Redesigning a Minibinder for a Cupin Domain-Containing Protein

The target is a cupin domain-containing protein from Derxia.

Target sequence: MPDTFPDLFWTSASNPASGWTPLRYTLDGAEHEFGEYTLLRERGSEGSVLQVGVWRCDKLGDTPFASEDGDETFLLLEGELLITEVASGRRHHYRAGDICTWTKGTRTVWTLTVPVRKMFVIADPAPVSP

Starting binder sequence: MLSEKEKERMKQRLVSALQDALENGMNPEQIDAFAEAFQALGAILQGDDSPESADRYDRALANFRQAIRDAQ

Backbone model:
Amino acid sequence: MPDTFPDLFWTSASNPASGWTPLRYTLDGAEHEFGEYTLLRERGSEGSVLQVGVWRCDKLGDTPFASEDGDETFLLLEGELLITEVASGRRHHYRAGDICTWTKGTRTVWTLTVPVRKMFVIADPAPVSP
Amino acid sequence: MLSEKEKERMKQRLVSALQDALENGMNPEQIDAFAEAFQALGAILQGDDSPESADRYDRALANFRQAIRDAQ
Repeated sequence: MPDTFPDLFWTSASNPASGWTPLRYTLDGAEHEFGEYTLLRERGSEGSVLQVGVWRCDKLGDTPFASEDGDETFLLLEGELLITEVASGRRHHYRAGDICTWTKGTRTVWTLTVPVRKMFVIADPAPVSP
Repeated sequence: MLSEKEKERMKQRLVSALQDALENGMNPEQIDAFAEAFQALGAILQGDDSPESADRYDRALANFRQAIRDAQ
């Protein structure tokens, strides 16, 4: 049967009533607000980050995005999502139940046609010196 | 090389454990262990599905499950 993940959408931990923070960032000189998140875990010191949480968005359309805090792995809990890589134009389509990984700083455009929820892990890999 | 059925089984096992942990609330140890298993699975699904990667995932999932039991 498809839709093996719908129960995750309705737990109190994956859809809490409060504690949501708007996701705001500057990308290429422009300010964006793109959904909202809540953190289950935030751990970090200088040069090290771990964030685990849930993000949701009901704003449809295209939004430029890049994860500047670290590499992101996410599980799509609800909806569907198109992510287009800016550099290559390559398109990635995700549905509820899909898991994927995105490298820190990859420039993308996220396209929502329905509301989306995801559970994510963001981790900053060790810096690589040139 | 992992089949699509094996990858789907891996996803189901991790998601089932996550759902159990979320219903009781996760402590920091459980969340950290989940993150390790989740990232390992993400790499496998993205194409790094060697036997070594599968072993790393199995160990990370076992650690996550142990962290769940330790909190009981």

Every structure and every binding outcome described here comes from a structure prediction model; none has been measured in a laboratory.

1. Problem: Thinking about K to R at position 11 (helix 1) and D to E at position 32 (helix 2) for the binder. Worth it?
Solution: Probably not; binding is predicted to fall by a large margin, so the starting design remains the parent. R11 keeps K11's side-chain H-bond to the backbone of the target's G97 and its contact with I99. E32 holds the salt bridge to the target's R41 but loses the one to R43, while gaining H-bonds to S45 and contact with L50. Nearby, binder F34 loses the target's V52. The longer acid may suit this spot less well, but these modest changes don't account for so large a fall.

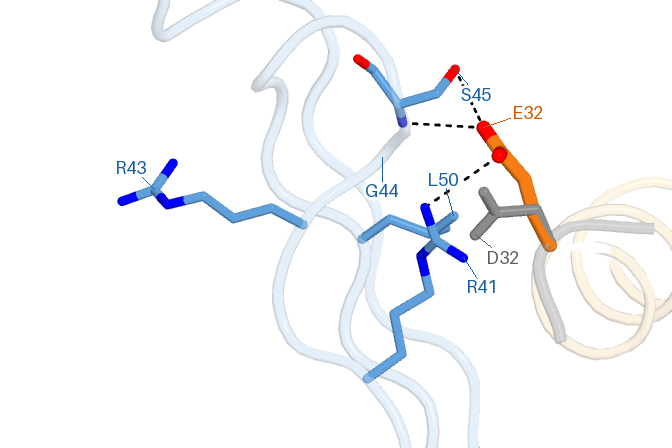
Close-up of D to E at position 32, with the old side chain in gray, the new one in orange and target residues including R41, R43 and S45 in blue. Only one of the repeated predictions is pictured each time, with dashes for its possible hydrogen bonds; the description keeps to bonds found in a majority of the models.

2. Problem: What happens to binding if we go with K to R at position 11 and L to K at position 22, both on helix 1?
Solution: It gets much weaker, by prediction, and the parent stands. In the parent, K11 bonds to the backbone of the target's G97 and rests on I99, while L22 only grazes L8, T11 and A13. The model can't place this mutant reliably, so its new contacts can't be read. A charged lysine probably gives up the greasy character of L22, though the pair of edits can't be separated.

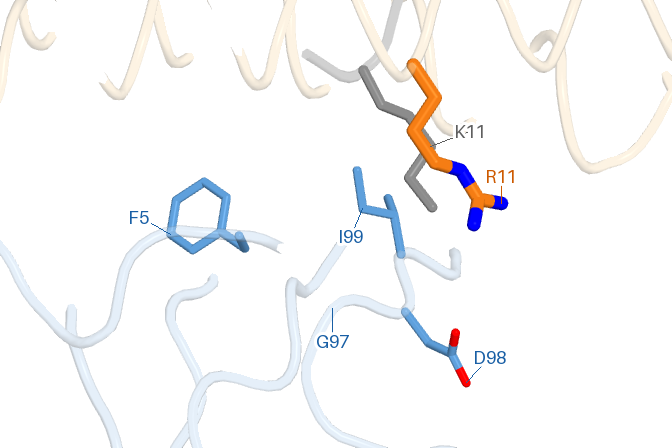
Close-up of K to R at position 11, with the target's F5, G97, D98 and I99.

3. Problem: Would you keep the variant with E to S at position 8 (helix 1) and F to N at position 38 (helix 2), or drop it?
Solution: Drop it; binding is predicted to suffer badly, and the parent is unchanged. Position 8 has no steady target contact before or after. F38 sits in a nonpolar patch made of the target's T73, F74, L75, I99 and V121. N38 keeps only T73 and V121, adding an H-bond to the backbone of T73. The binder also shifts, and V15 moves from F5 to G97 and I99. A likely reason is that a small polar side chain can't replace the nonpolar surface of F38.

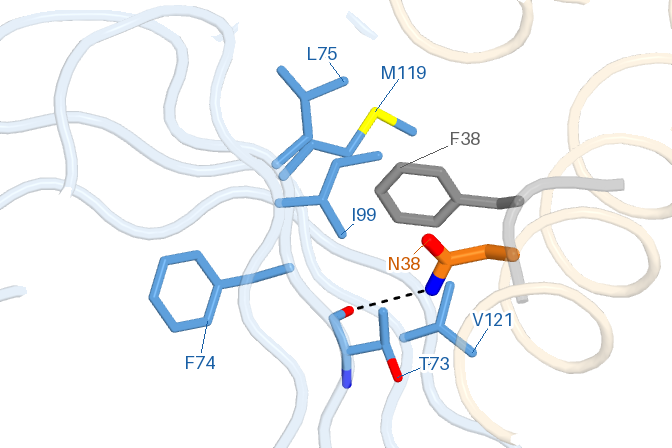
Close-up of F to N at position 38, with target residues including T73, F74, L75, I99 and V121.

4. Problem: Claim: the mutant with Q to M at position 19 (helix 1) and D to G at position 32 (helix 2) is a better binder than the parent. Agree or disagree?
Solution: Disagree; it is predicted to bind far worse, and the parent holds. Q19 lies against the target's L8, and D32 forms salt bridges with R41 and R43. No dependable pose emerges for the mutant. Glycine has no side chain to carry a charge, so losing those salt bridges is a plausible cause, but the effect of M19 is not isolated.

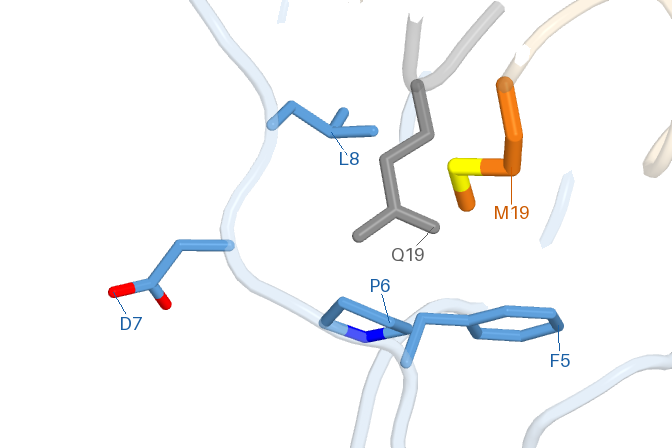
Close-up of Q to M at position 19, with the target's F5, P6, D7 and L8.

5. Problem: Thinking about D to N at position 32 and A to S at position 43, both on helix 2. Worth it?
Solution: Probably not; a large loss of binding is predicted, and the parent stays. D32 pairs with the target's R41 and R43, while A43 merely brushes T101. The mutant's placement is too uncertain to read. Asparagine is close to aspartate in size but has no charge, which suggests that the charge matters here, with the caveat that S43 came along too.

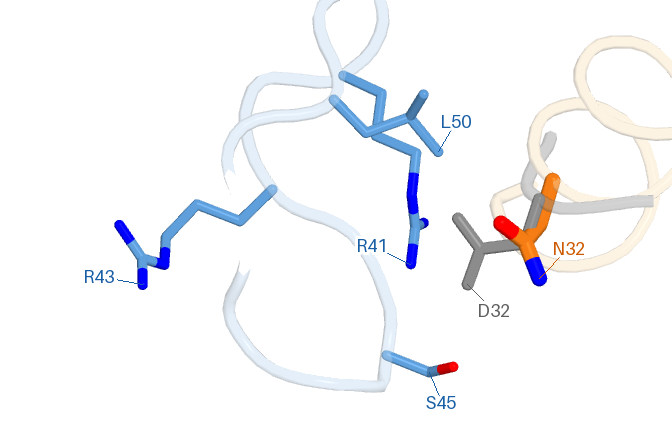
Close-up of D to N at position 32, with the target's R41, R43, S45 and L50.

6. Problem: What happens to binding if we go with D to K at position 32 and F to Y at position 38, both on helix 2?
Solution: It is predicted to become much weaker, so the parent is kept. The parent has D32 paired with the target's R41 and R43, and F38 buried among T73, F74, L75, I99 and V121. The model finds no trustworthy arrangement for the mutant. K32 would probably repel the two arginines; Y38 also brings a polar hydroxyl to a mostly nonpolar patch, and the two effects can't be told apart.

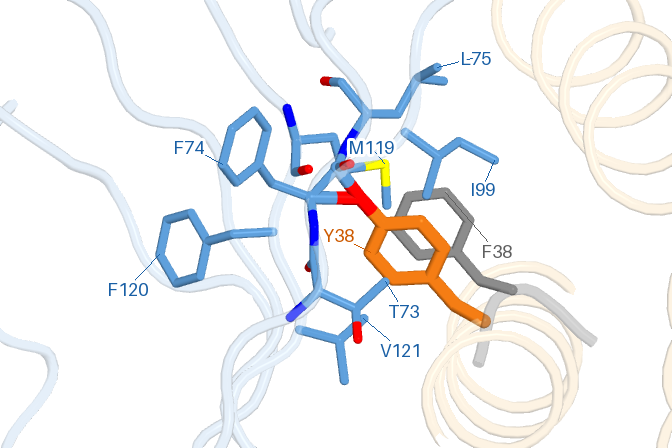
Close-up of F to Y at position 38, with target residues including T73, F74, L75, I99 and V121.

7. Problem: Would you keep the variant with V to L at position 15 (helix 1) and S to I at position 53 (helix 3), or drop it?
Solution: Keep it; binding is predicted to improve, and this mutant becomes the new parent, carrying both edits. L15 still touches the target's F5 but no longer L75. Position 53 has no steady target contact either way. Elsewhere, F38 gains M119 and Q46 gains C100, while F34 loses V52. This mixed exchange doesn't clearly explain the gain, nor does it show which edit deserves credit.

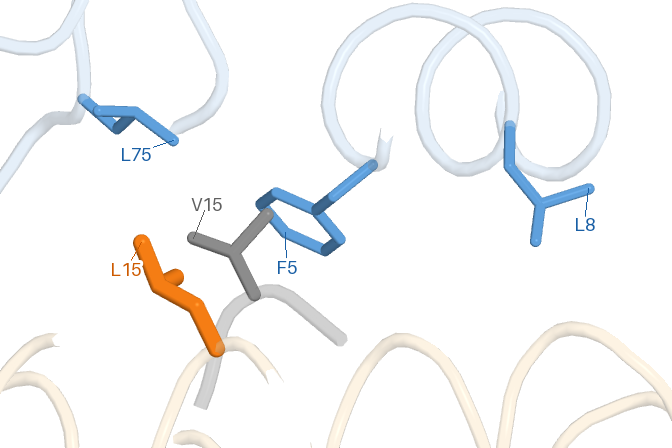
Close-up of V to L at position 15, with the target's F5, L8 and L75.

8. Problem: Claim: the mutant with I to A at position 31 and F to Y at position 38, both on helix 2, is a better binder than the parent. Agree or disagree?
Solution: Disagree; a far worse binder is predicted, and the parent with L15 and I53 remains. I31 covers the target's L40, R41 and V52, and F38 now reaches M119 as well as its earlier neighbors. The mutant has no reliable pose. Alanine offers much less nonpolar surface than isoleucine, a probable part of the loss, alongside whatever Y38 does.

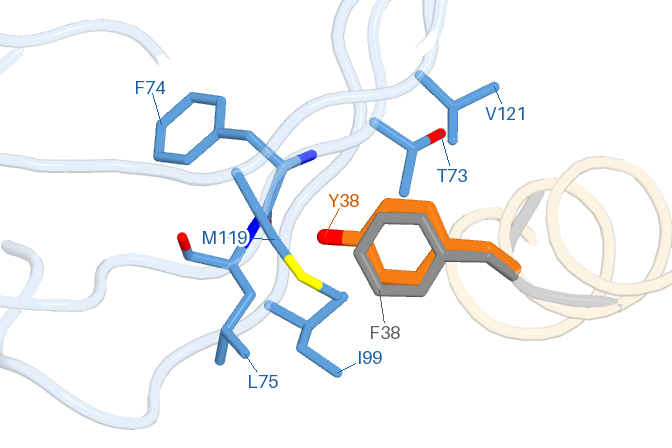
Close-up of F to Y at position 38, laid onto the earlier design's pose, with target residues including T73, F74, L75, I99 and M119.

9. Problem: Thinking about K to R at position 11 (helix 1) and D to P at position 32 (helix 2). Worth it?
Solution: Probably not; binding is predicted to drop sharply, and the parent is retained. K11 bonds to the backbone of the target's G97 and touches I99; D32 pairs with R41 and R43. The model is unsure where the mutant docks. Proline removes the charge and tends to disturb a helix, so P32 is a reasonable suspect, though R11 isn't cleared.

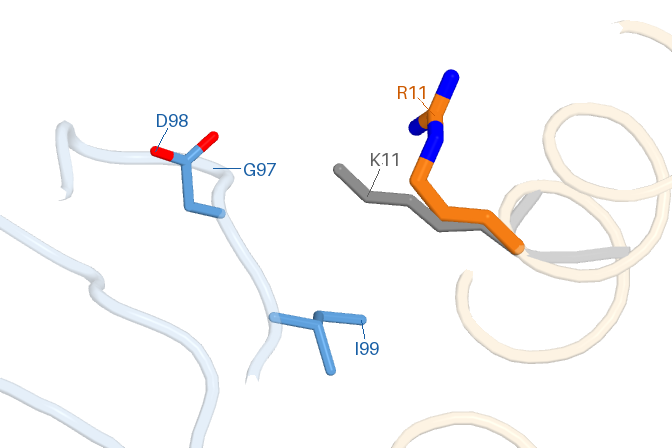
Close-up of K to R at position 11, laid onto the earlier design's pose, with the target's G97, D98 and I99.

10. Problem: What happens to binding if we go with K to V at position 11 (helix 1) and Q to M at position 39 (helix 2)?
Solution: Much weaker binding is predicted, and the parent carries on. K11 has its H-bond to the backbone of the target's G97, while Q39 lies along V121. No settled pose is available for the mutant. Valine can't make a side-chain H-bond, which may contribute, but M39 could matter too.

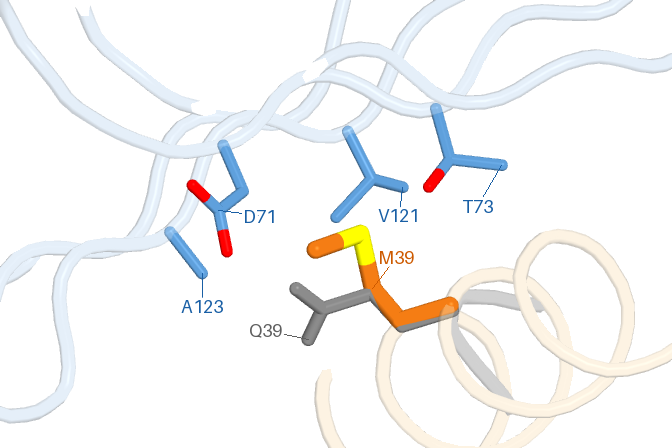
Close-up of Q to M at position 39, laid onto the earlier design's pose, with the target's D71, T73, V121 and A123.

11. Problem: Would you keep the variant with L to V at position 22 (helix 1) and L to Q at position 41 (helix 2), or drop it?
Solution: Drop it; binding is predicted to suffer heavily, and the parent doesn't change. In this parent, L22 rests on the target's L8 and F9, while binder L41 just reaches I99. The mutant's docking can't be trusted. Both edits reduce nonpolar surface, V22 by size and Q41 by polarity, which may be the common thread.

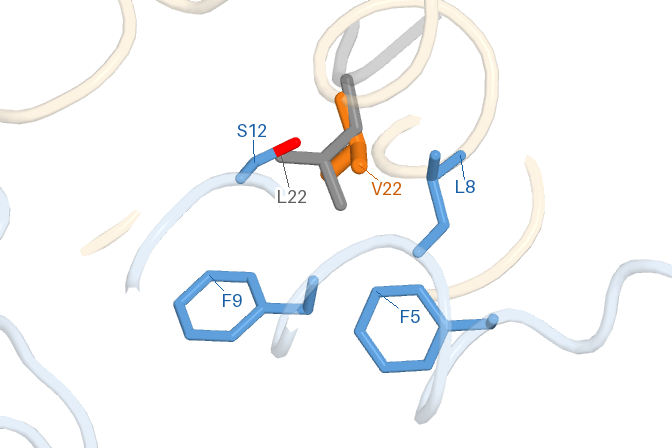
Close-up of L to V at position 22, laid onto the earlier design's pose, with the target's F5, L8, F9 and S12.

12. Problem: Claim: the mutant with P to K at position 28 and F to A at position 38, both on helix 2, is a better binder than the parent. Agree or disagree?
Solution: Disagree; it is predicted to bind far worse, so the parent stays. P28 grazes the target's R41, and K28 has no steady contact. A38 keeps only V121 of the six residues F38 touches. The binder shifts: L15 gains L75, G97 and I99, but K11 loses its H-bond to G97. The small alanine probably leaves the patch around F38 poorly filled.

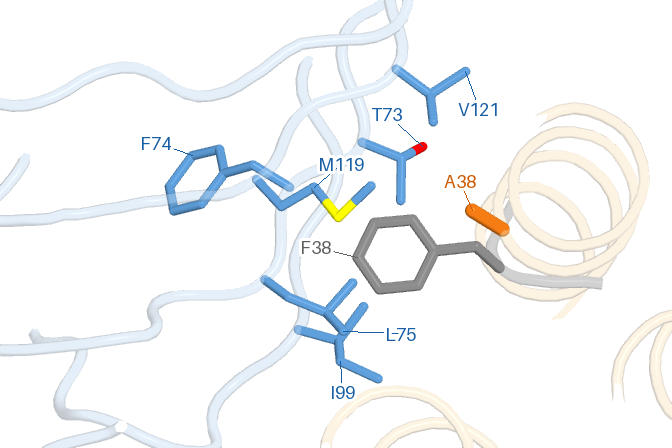
Close-up of F to A at position 38, with target residues including T73, F74, L75, I99 and V121.

13. Problem: Thinking about E to Q at position 23 (helix 1) and F to A at position 38 (helix 2). Worth it?
Solution: Probably not; binding is predicted to fall, though less steeply than in the previous mutant, and the parent is kept. E23 scarcely meets the target's L8, and Q23 has no steady contact. A38 now only skims T73 and V121. The pose moves again, with L15 gaining L75 and G97 while K11 loses its H-bond to G97. Lost nonpolar surface at 38 is again the likely weakness.

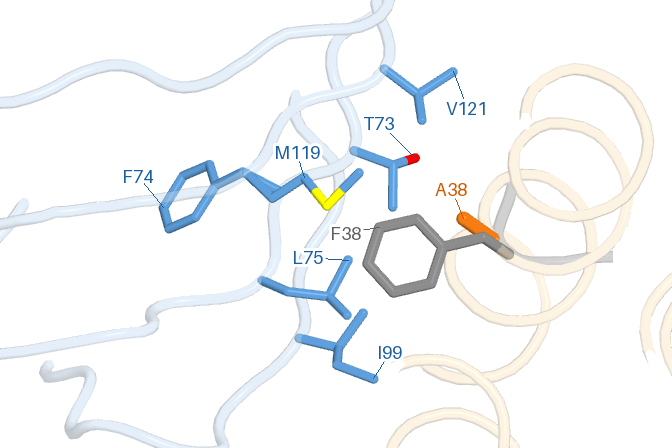
Close-up of F to A at position 38 in this mutant, with target residues including T73, F74, L75, I99 and M119.

14. Problem: What happens to binding if we go with A to W at position 35 and Q to R at position 39, both on helix 2?
Solution: It is predicted to weaken greatly, and the parent is unchanged. A35 sits against the target's L50 and V121, and Q39 also meets V121. The mutant yields no dependable pose. Tryptophan is far bulkier than alanine and may not fit where A35 does; R39 adds a charge beside a nonpolar residue, so either edit could be at fault.

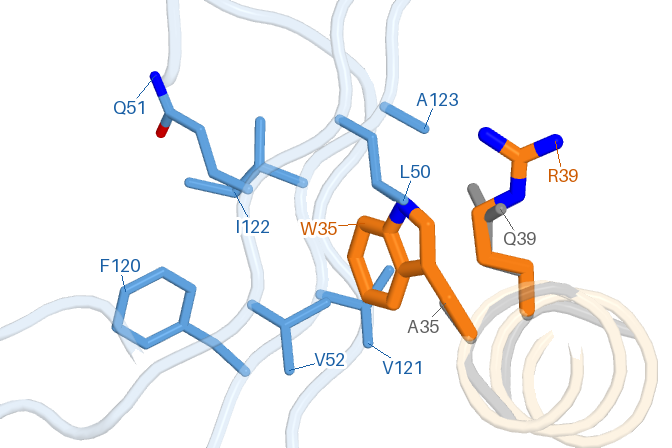
Close-up of A to W at position 35 and Q to R at position 39, laid onto the earlier design's pose, with target residues including L50, V52, V121 and A123.

15. Problem: Would you keep the variant with K to D at position 11 (helix 1) and Q to F at position 39 (helix 2), or drop it?
Solution: Drop it; a severe loss of binding is predicted, and the parent remains. K11 holds the backbone of the target's G97 and contacts I99; Q39 leans on V121. The mutant's position is unresolved. D11 would place a negative charge near the target's D98, a probable source of repulsion, while F39's share is unknown.

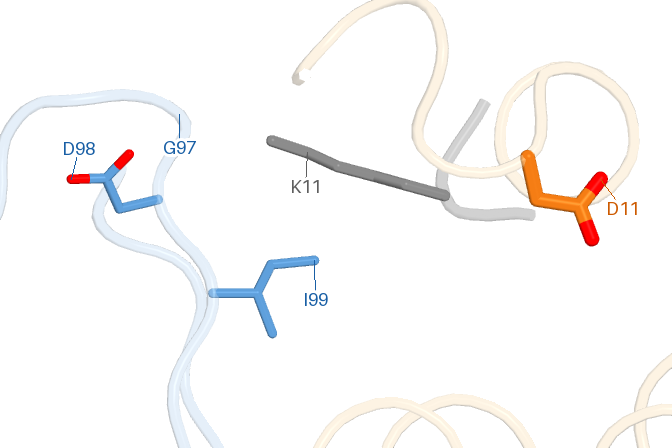
Close-up of K to D at position 11, laid onto the earlier design's pose, with the target's G97, D98 and I99.

16. Problem: Claim: the mutant with L to A at position 18 (helix 1) and F to L at position 38 (helix 2) is a better binder than the parent. Agree or disagree?
Solution: Agree; it is predicted to bind better, and it becomes the new parent with both edits. A18 gives up most of L18's contact with the target's F5, F9 and M119. L38 still covers T73, F74, L75 and I99. The binder shifts, so K11 trades its G97 H-bond and I99 contact for a salt bridge with D98, and L15 gains L75. One blemish is that E8 comes near D98, which has the same charge. Leucine probably works at 38 because it stays sizeable and nonpolar, but the edits aren't separated.

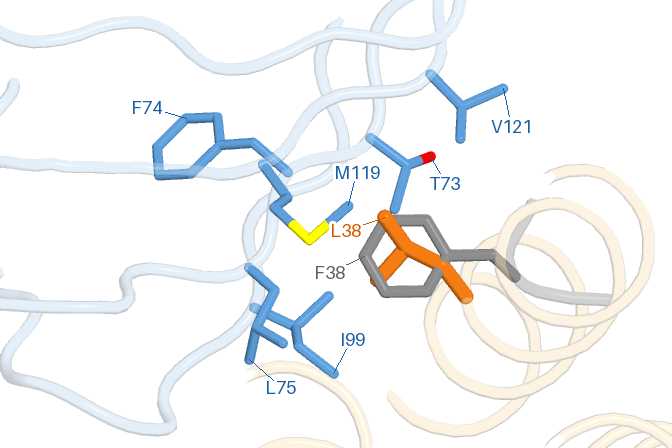
Close-up of F to L at position 38, with target residues including T73, F74, L75 and I99.

17. Problem: Thinking about L to G at position 22 (helix 1) and F to Y at position 34 (helix 2). Worth it?
Solution: Probably not; a large fall in binding is predicted, and the parent stands. L22 now covers the target's V54 and M119, whereas G22 only skims S12, A13 and S14. Y34 keeps V52 and M119, adds V121 and an H-bond to the backbone of M119, but loses L75. Q19 also loses its H-bond to the backbone of L77. The missing side chain at 22 is the likelier problem, though Y34 can't be ruled out.

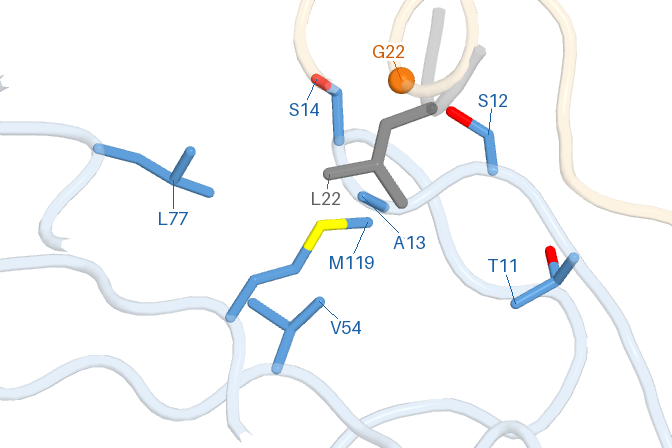
Close-up of L to G at position 22, with target residues including S12, A13, V54 and M119.

The best design overall is the mutant from problem 16, which differs from the start by L15, A18, L38 and I53 and is predicted to bind far better.

Final binder sequence: MLSEKEKERMKQRLLSAAQDALENGMNPEQIDAFAEALQALGAILQGDDSPEIADRYDRALANFRQAIRDAQ

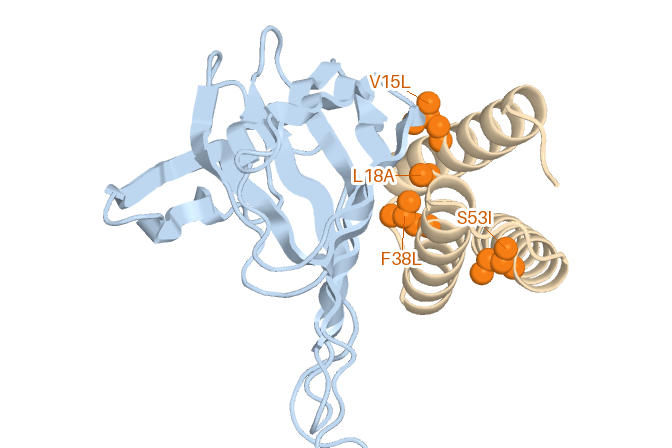
The whole final complex, with the target in pale blue, the binder in pale orange and the side chains that differ from the start as orange spheres.

What does this target want from a binder? The predictions favor a nonpolar face on helix 2. Position 38 is its center and needs a sizeable, purely nonpolar side chain against the target's T73, F74, L75 and I99: leucine appears in the best design, while asparagine, tyrosine and alanine all appear in losing mutants. I31, F34 and a small A35 extend this face, and L15 and L22 support it from helix 1. At position 32, aspartate pairs with the target's R41; every replacement tried there loses, even glutamate, which keeps the charge. At position 11, lysine serves best so far, reaching either the backbone of G97 or the acid of D98. Q39, beside V121, is also best left alone.

Things to avoid are polar or shrunken side chains in the nonpolar patch, positive charge facing R41 and R43, and negative charge near D98, where E8 remains a possible weak point. Most of these lessons rest on paired edits, so they are leanings, and testing the edits singly would sharpen them.